The target is a CUB domain-containing protein from Ixodidae, possibly a single domain of it: MEFITTPRFPDDYPPNTDCVWIIEPDVWGTQVKLNFSSFSLEDNCSVDWLDVKSGSNGLAPSVNHYCGQRNPSTLIGTAFMLIFHSDSVGSAKGFNISISAVGLGE

The starting binder is a nanobody, numbered sequentially along its chain: QVQLQESGGGLVQPGGSLRLSCAASGSTSRINIMGWYRQAPGKQRELVAAISRRGGTYYADSVKGRFTISRDNAKNTVYLQMNSLKPEDTAVYYCTAQERYSSPLYWGQGTQVTVSS

Co-folded model of the target and the binder:
């Protein structure tokens, strides 16, 4: 099981930060599960956010645009792209996302 | 333990093109994502483009359709083809590398791109 966190987690994330993660399964044809064990971003969704796209490129459809204090639901898909952005002010604990493989598609 | 060496920056007129290159050396086996950030004078650093080992790509909205990121895994080299350049693309461009699911990045020293107005 692997994890993705905001920088400095569980301390508050730094300002003016852009992160990208591209989550692709090790075995082609399998799925990945994203579980948000912790999620806390600044409430202003235009300045601090996590965007999750279904697929491994920037043309993939957006699944959700997350912000604020509400934990997102578990996601299952064949690949994900995660983009985190923070601006110059405001912060929070950030997020911890566990990544696991789920049943083989072949 | 990863070193990044950038090349290809310079001065270009609006509408012109440049190609940036960045070679990674050292302990490269765990690098999953390579990419480019930029910082214009007086502006915050921003993510421009990124590419995974398997070819998945990200582009900032401001560069979609104009910039293309590509990667040669055998050479541990990432490229940024920049077309239709605009004055607002003027910035120092930094090559980055990222180990699988890591938040911290390795950074190159930066290469200046100047698009004259």
């Amino acid at each position: 099981m692997e994890f993705i966190t905001t920088p400095r987690f569980p301390d508050d994330y730094p300002p003016n930060t852009d992160c990208v993660w591209i989550i692709e399964p090790d075995v082609w044809g399998t799925q990945v599960k994203l579980n948000f064990s912790s999620f806390s971003l600044e409430d202003n969704c235009s300045v601090d956010w996590l965007d999750v796209k279904s697929g491994s490129n920037g043309l993939a459809p957006s699944v959700n645009h997350y912000c604020g204090q509400r934990n997102p639901s578990t996601l299952i898909g064949t690949a994900f792209m995660l983009i985190f952005h923070s601006d110059s002010v405001g912060s929070a604990k950030g997020f911890n996302i566990s990544i696991s493989a789920v049943g083989l598609g072949e | 333990q990863v070193q990044l060496q950038e090349s290809g920056g310079g001065l270009v007129q609006p509408g012109g093109s440049l190609r940036l290159s960045c070679a990674a050396s050292g302990s490269t086996s765990r690098i999953n994502i390579m990419g480019w950030y930029r910082q214009a004078p007086g502006k915050q650093r921003e993510l421009v483009a990124a590419i995974s080992r398997r070819g998945g790509t990200y582009y900032a909205d401001s560069v979609k359709g104009r910039f293309t990121i590509s990667r040669d895994n055998a050479k541990n080299t990432v490229y940024l083809q920049m077309n239709s350049l605009k004055p607002e693309d003027t910035a120092v461009y930094y090559c980055t590398a990222q180990e699988r699911y890591s938040s911290p990045l390795y950074w190159g020293q930066g290469t200046q791109v100047t698009v004259s107005s």

Every structure and every effect on binding described here is computed rather than measured.

## Step 1: S52L

What happens when S52L puts a leucine into the binder's CDR2? Predicted affinity falls steeply, so the starting design remains the reference, the best design so far. The serine lies against target I22 and hydrogen-bonds to target E24, whereas the leucine variant cannot be placed reliably. Leucine cannot make that bond and is probably too bulky.

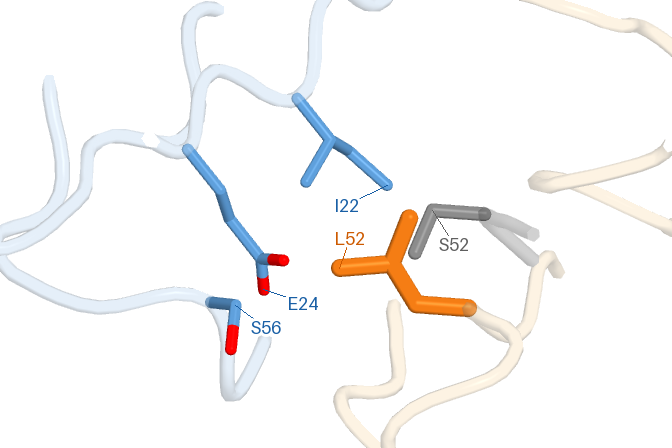
S52L near target I22, E24 and S56, with the old side chain gray, the new one orange and target residues blue. In every panel, a dashed line is a polar contact in that particular model; the description keeps to bonds found in a majority of the models.

## Step 2: R54S+G56P+T57I

How does CDR2 take R54S+G56P+T57I? The set is predicted to be very damaging and is dropped. In the reference, binder R54 contacts target E24 and P25, and binder T57 pairs backbone to backbone with target G58. The variant has no convincing binding arrangement. Proline may distort the loop, but no single substitution can be blamed.

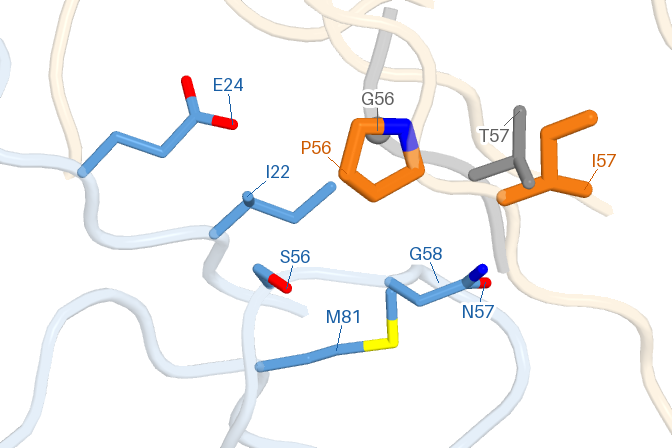
G56P and T57I, with target I22, E24, G58 and M81.

## Step 3: Y58L

What does Y58L, an aliphatic side chain for an aromatic one, do? It is expected to hurt badly, and the tyrosine stays. Its ring rests on target M81 and I83; with leucine, the binder's placement becomes uncertain. Hydrophobicity alone seems insufficient without the ring's reach and breadth.

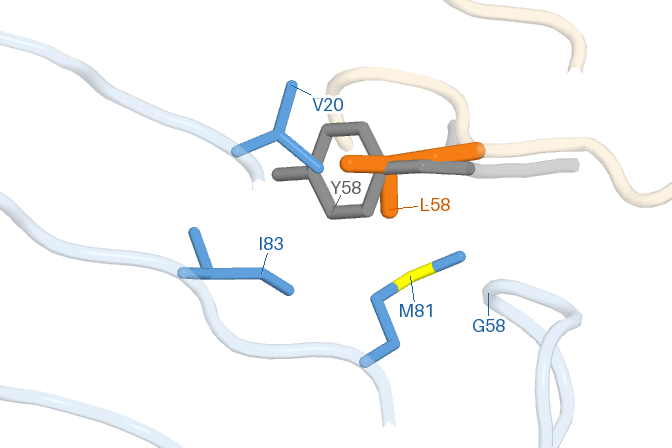
Y58L, with target V20, M81 and I83.

## Step 4: G56S

Does adding a small side chain through G56S matter? Predicted affinity rises, and this becomes the reference. Glycine only grazes the target, while serine hydrogen-bonds to target E24. Binder N32 also gains a bond to the backbone of target I22, although binder T57 loses its bond to target G58. Giving the carboxylate another donor plausibly explains the gain.

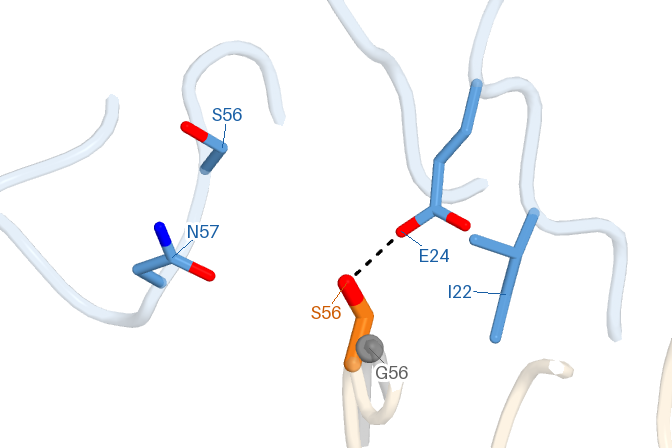
Binder G56S, with target I22, E24, S56 and N57.

## Step 5: I33L+R54Y+S103R

What about changing all three CDRs with I33L+R54Y+S103R? Predicted affinity hardly moves, and the reference stands. Binder L33 keeps target V20 and I22 but loses W21. Binder Y54 hydrogen-bonds to target D26 in place of the P25 backbone, and binder R103 gives up serine's bond to target T5. Gains and losses may cancel, or each may be small.

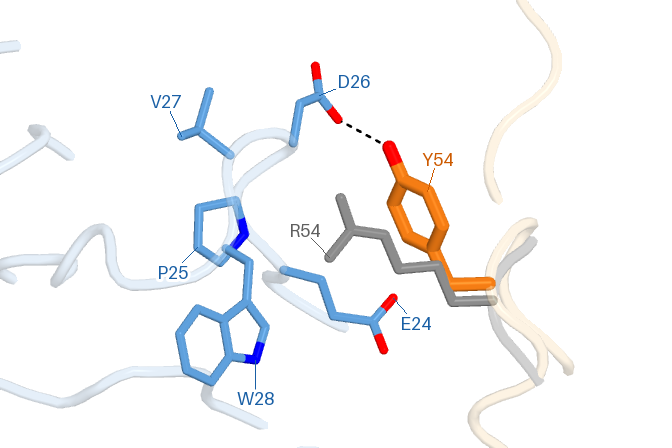
R54Y, with target E24, P25 and D26.

## Step 6: R100K

How much does R100K, one positive residue for another in CDR3, change? The variant is predicted to bind far more weakly and is set aside. Either side chain forms a salt bridge with target D26, so that contact does not explain it. Losses elsewhere may contribute: binder N32 and L47 lose hydrogen bonds to target I22 and D18, and binder Q44 leaves target N16.

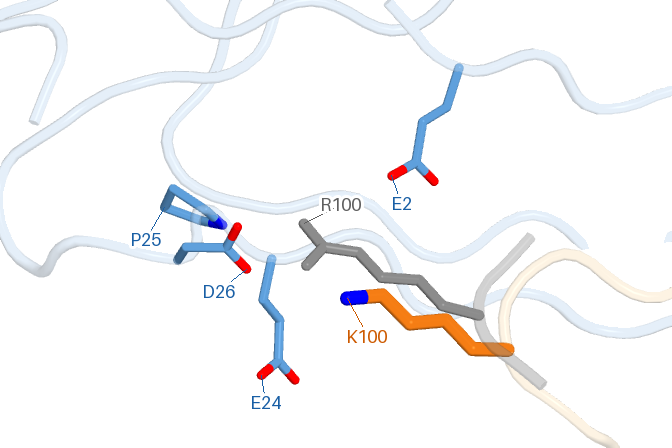
R100K, with target E2, E24 and D26.

## Step 7: N32Y+T57S+R100K

And if the lysine comes as part of N32Y+T57S+R100K? This design is predicted to bind more tightly, and all three substitutions enter the reference. Binder Y32 hydrogen-bonds to target E24, replacing asparagine's bond to the I22 backbone. Binder K100 bonds to the E24 backbone, where arginine paired with D26. Binder position 57 still just brushes target M81. Closer engagement of E24 may be responsible, but the credit cannot be divided.

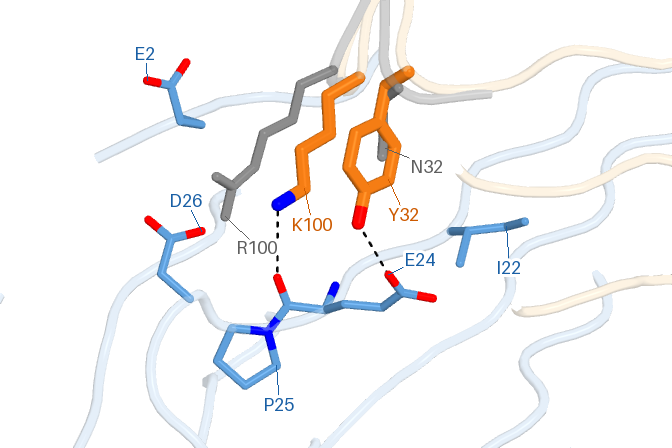
R100K and N32Y, with target I22, E24 and D26.

## Step 8: R30N

What follows from R30N in CDR1? Predicted affinity falls sharply, so the arginine is kept. Neither residue holds a steady contact with the target, leaving no local explanation. The effect may be indirect, since binder L47 and K100 lose hydrogen bonds to target D18 and E24, and binder A50 leaves target V20.

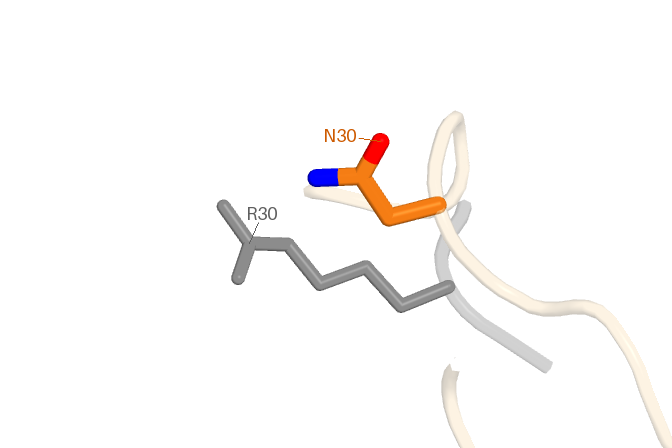
R30N, with no target residue near enough to draw.

## Step 9: S103E

How does CDR3 respond to the negative charge of S103E? The substitution is predicted to be tolerated, without gain, and is not adopted. Serine and glutamate both lie against target P7, suggesting a contact that asks little of side-chain chemistry.

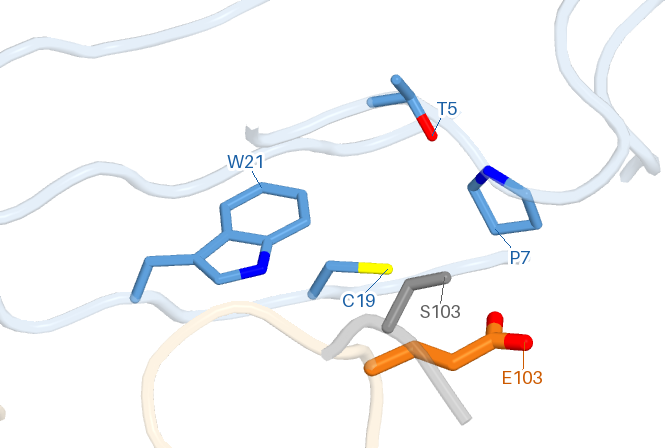
S103E, with target T5, P7 and W21.

## Step 10: S52N

What if position 52 stays polar, with S52N? This is predicted to be highly damaging, and serine remains. Asparagine still touches target I22, but the hydrogen bond to target E24 is gone. Together with the leucine result, this suggests that the site needs a small side chain with a precisely placed donor.

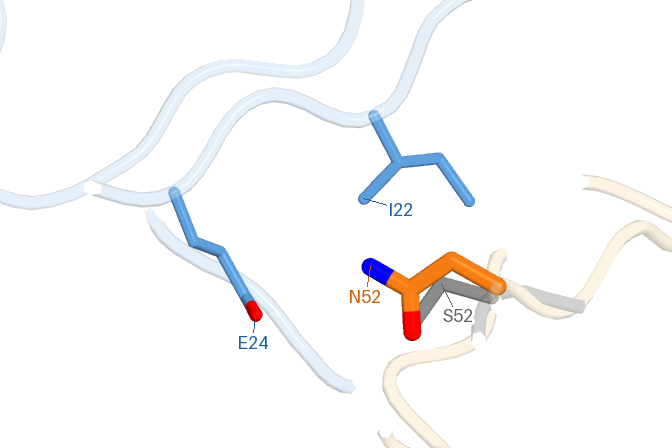
S52N, with target I22 and E24.

## Step 11: P104N

What comes of replacing the CDR3 proline through P104N? The change is predicted to be advantageous and joins the reference. Neither residue engages the target consistently, so contacts do not account for it. Removing proline's backbone constraint might let the loop settle more comfortably.

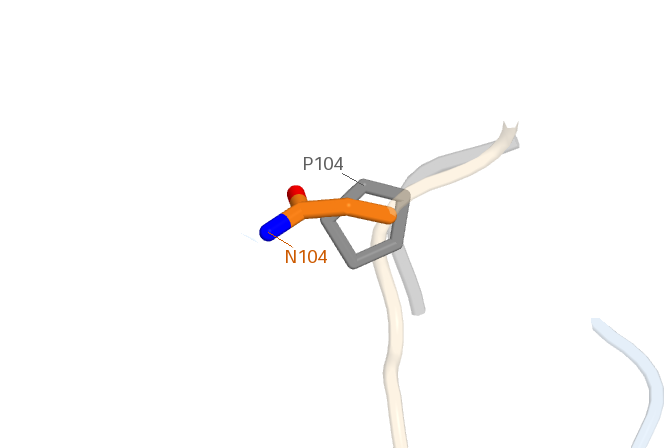
P104N, with no target residue close enough to show.

## Step 12: S56N

Does S56N, an amide for a hydroxyl, make a difference? Predicted affinity stays about level, and the reference keeps serine. Asparagine preserves the hydrogen bond to target E24 and also leans on that residue, as binder Y32 now does. Unlike position 52, this site apparently accepts either donor.

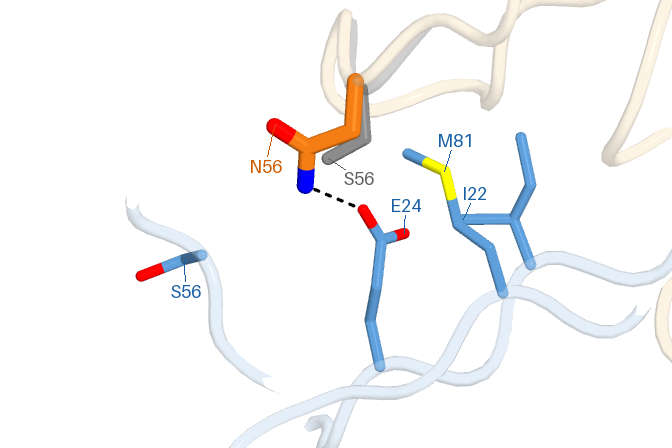
Binder S56N, with target I22, E24, S56 and M81.

## Step 13: Y32L+Y58Q+Y101A

What happens when Y32L+Y58Q+Y101A replaces three tyrosines? Predicted affinity falls a long way, and the variant is discarded. In the reference, binder Y32 bonds to target E24, binder Y58 covers target K53 and I83, and binder Y101 sits against target E2, I4 and I99. Without them, no dependable complex emerges. Given step 3, losing Y58 might suffice, but the effects are not separated.

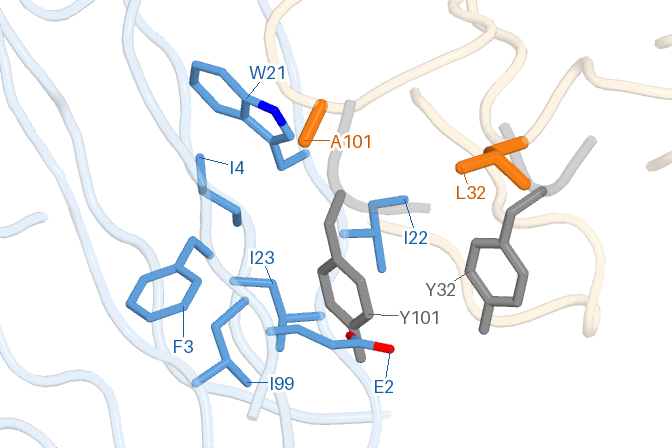
Y101A and Y32L, with target E2, I4, I22 and I99.

## Step 14: Y32L+Y101F+S102N

How does Y32L+Y101F+S102N, which keeps a ring at 101, compare with the reference? It is predicted to bind more weakly and is not kept. Binder F101 retains tyrosine's contacts and adds target I23. However, binder L32 loses the bond to target E24, binder N102 loses the backbone bond to target W21, and binder K100 loses its links to target E24 and D26. These polar losses seem likelier causes than the ring change, though none is isolated.

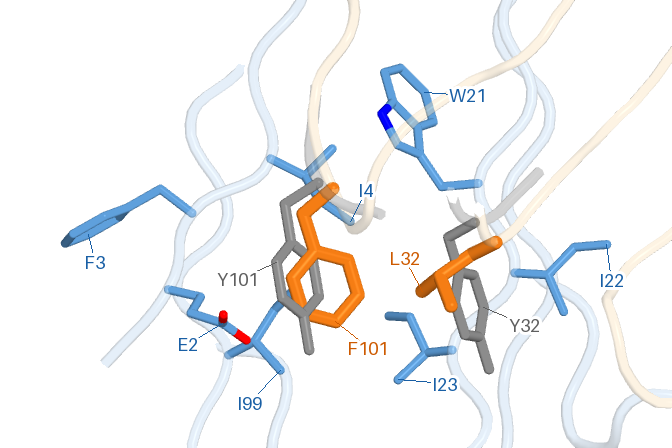
Y101F and Y32L, with target E2, I4, W21, I23 and I99.

## Step 15: S57T

What does restoring threonine with S57T do? Predicted affinity is essentially unchanged, so serine stays. Either residue only skims target M81. This suggests that T57S was not the main source of the gain in step 7.

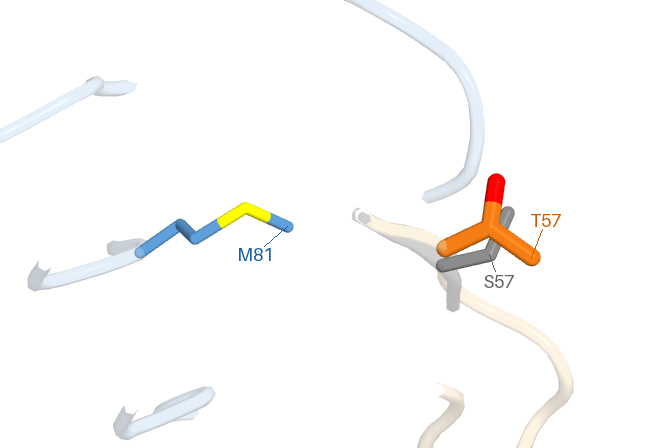
S57T, with target M81.

## Step 16: K100R

And restoring arginine with K100R? It is expected neither to help nor to hurt, and lysine is retained. Both residues now bond to the backbone of target E24 and form a salt bridge with target D26. The lysine penalty in step 6 therefore seems to depend on the surrounding sequence.

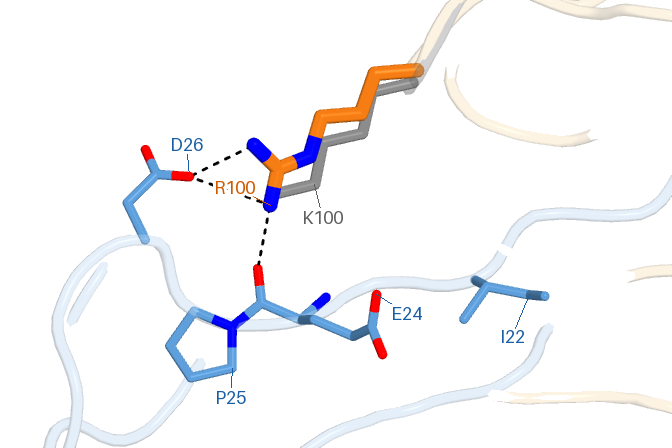
K100R, with target E24, P25 and D26.

## Step 17: R54A

What happens when R54A trims a long CDR2 side chain to a methyl group? The variant is predicted to bind about as tightly, and the reference is unchanged. Arginine lies along target E24 and bonds to the backbone of target P25, while alanine scarcely reaches E24. Those contacts apparently add little, perhaps because ordering and desolvating a flexible arginine offsets their benefit.

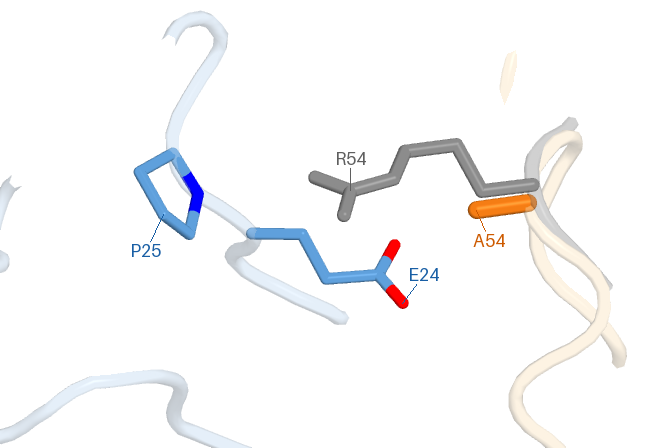
R54A, with target E24 and P25.

## What this target wants

The best design carries N32Y+G56S+T57S+R100K+P104N and is predicted to bind far more tightly than the start, with a confidently modelled interface.

Its sequence: QVQLQESGGGLVQPGGSLRLSCAASGSTSRIYIMGWYRQAPGKQRELVAAISRRGSSYYADSVKGRFTISRDNAKNTVYLQMNSLKPEDTAVYYCTAQEKYSSNLYWGQGTQVTVSS

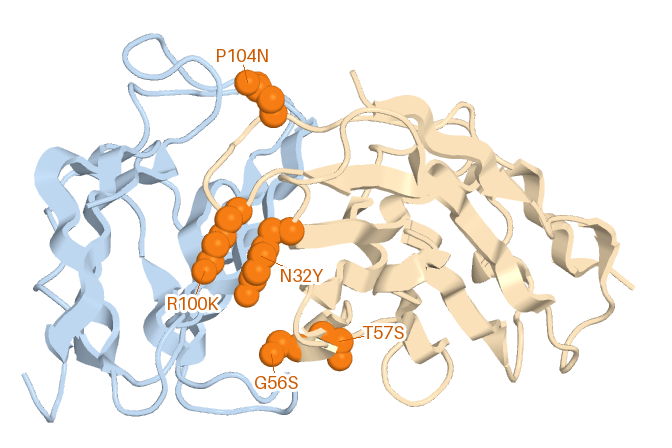
The final complex, with the target pale blue, the binder pale orange and side chains that differ from the start as orange spheres.

The predictions favor surrounding target E24 with hydrogen-bond donors: serine at binder position 52, serine or asparagine at 56, and probably tyrosine at 32, which is only tested in combinations. Lysine or arginine at binder position 100 pairs with target D26, and either serves in the final context.

They also favor aromatic rings over the hydrophobic patches, with binder Y58 on target I83 and, less certainly, binder Y101 on target I4 and I99. Binder I33 covers target W21 and I22, while framework residues Y37, L47 and A50, never varied here, meet the stretch around target D18 and V20.

Binder positions 54, 57 and 103 look more forgiving. The predictions argue against enlarging S52, replacing Y58 with leucine, removing the interface tyrosines together and possibly putting proline at 56. They also prefer arginine to asparagine at 30 and asparagine to proline at 104, so a residue without a steady target contact is not necessarily free to change.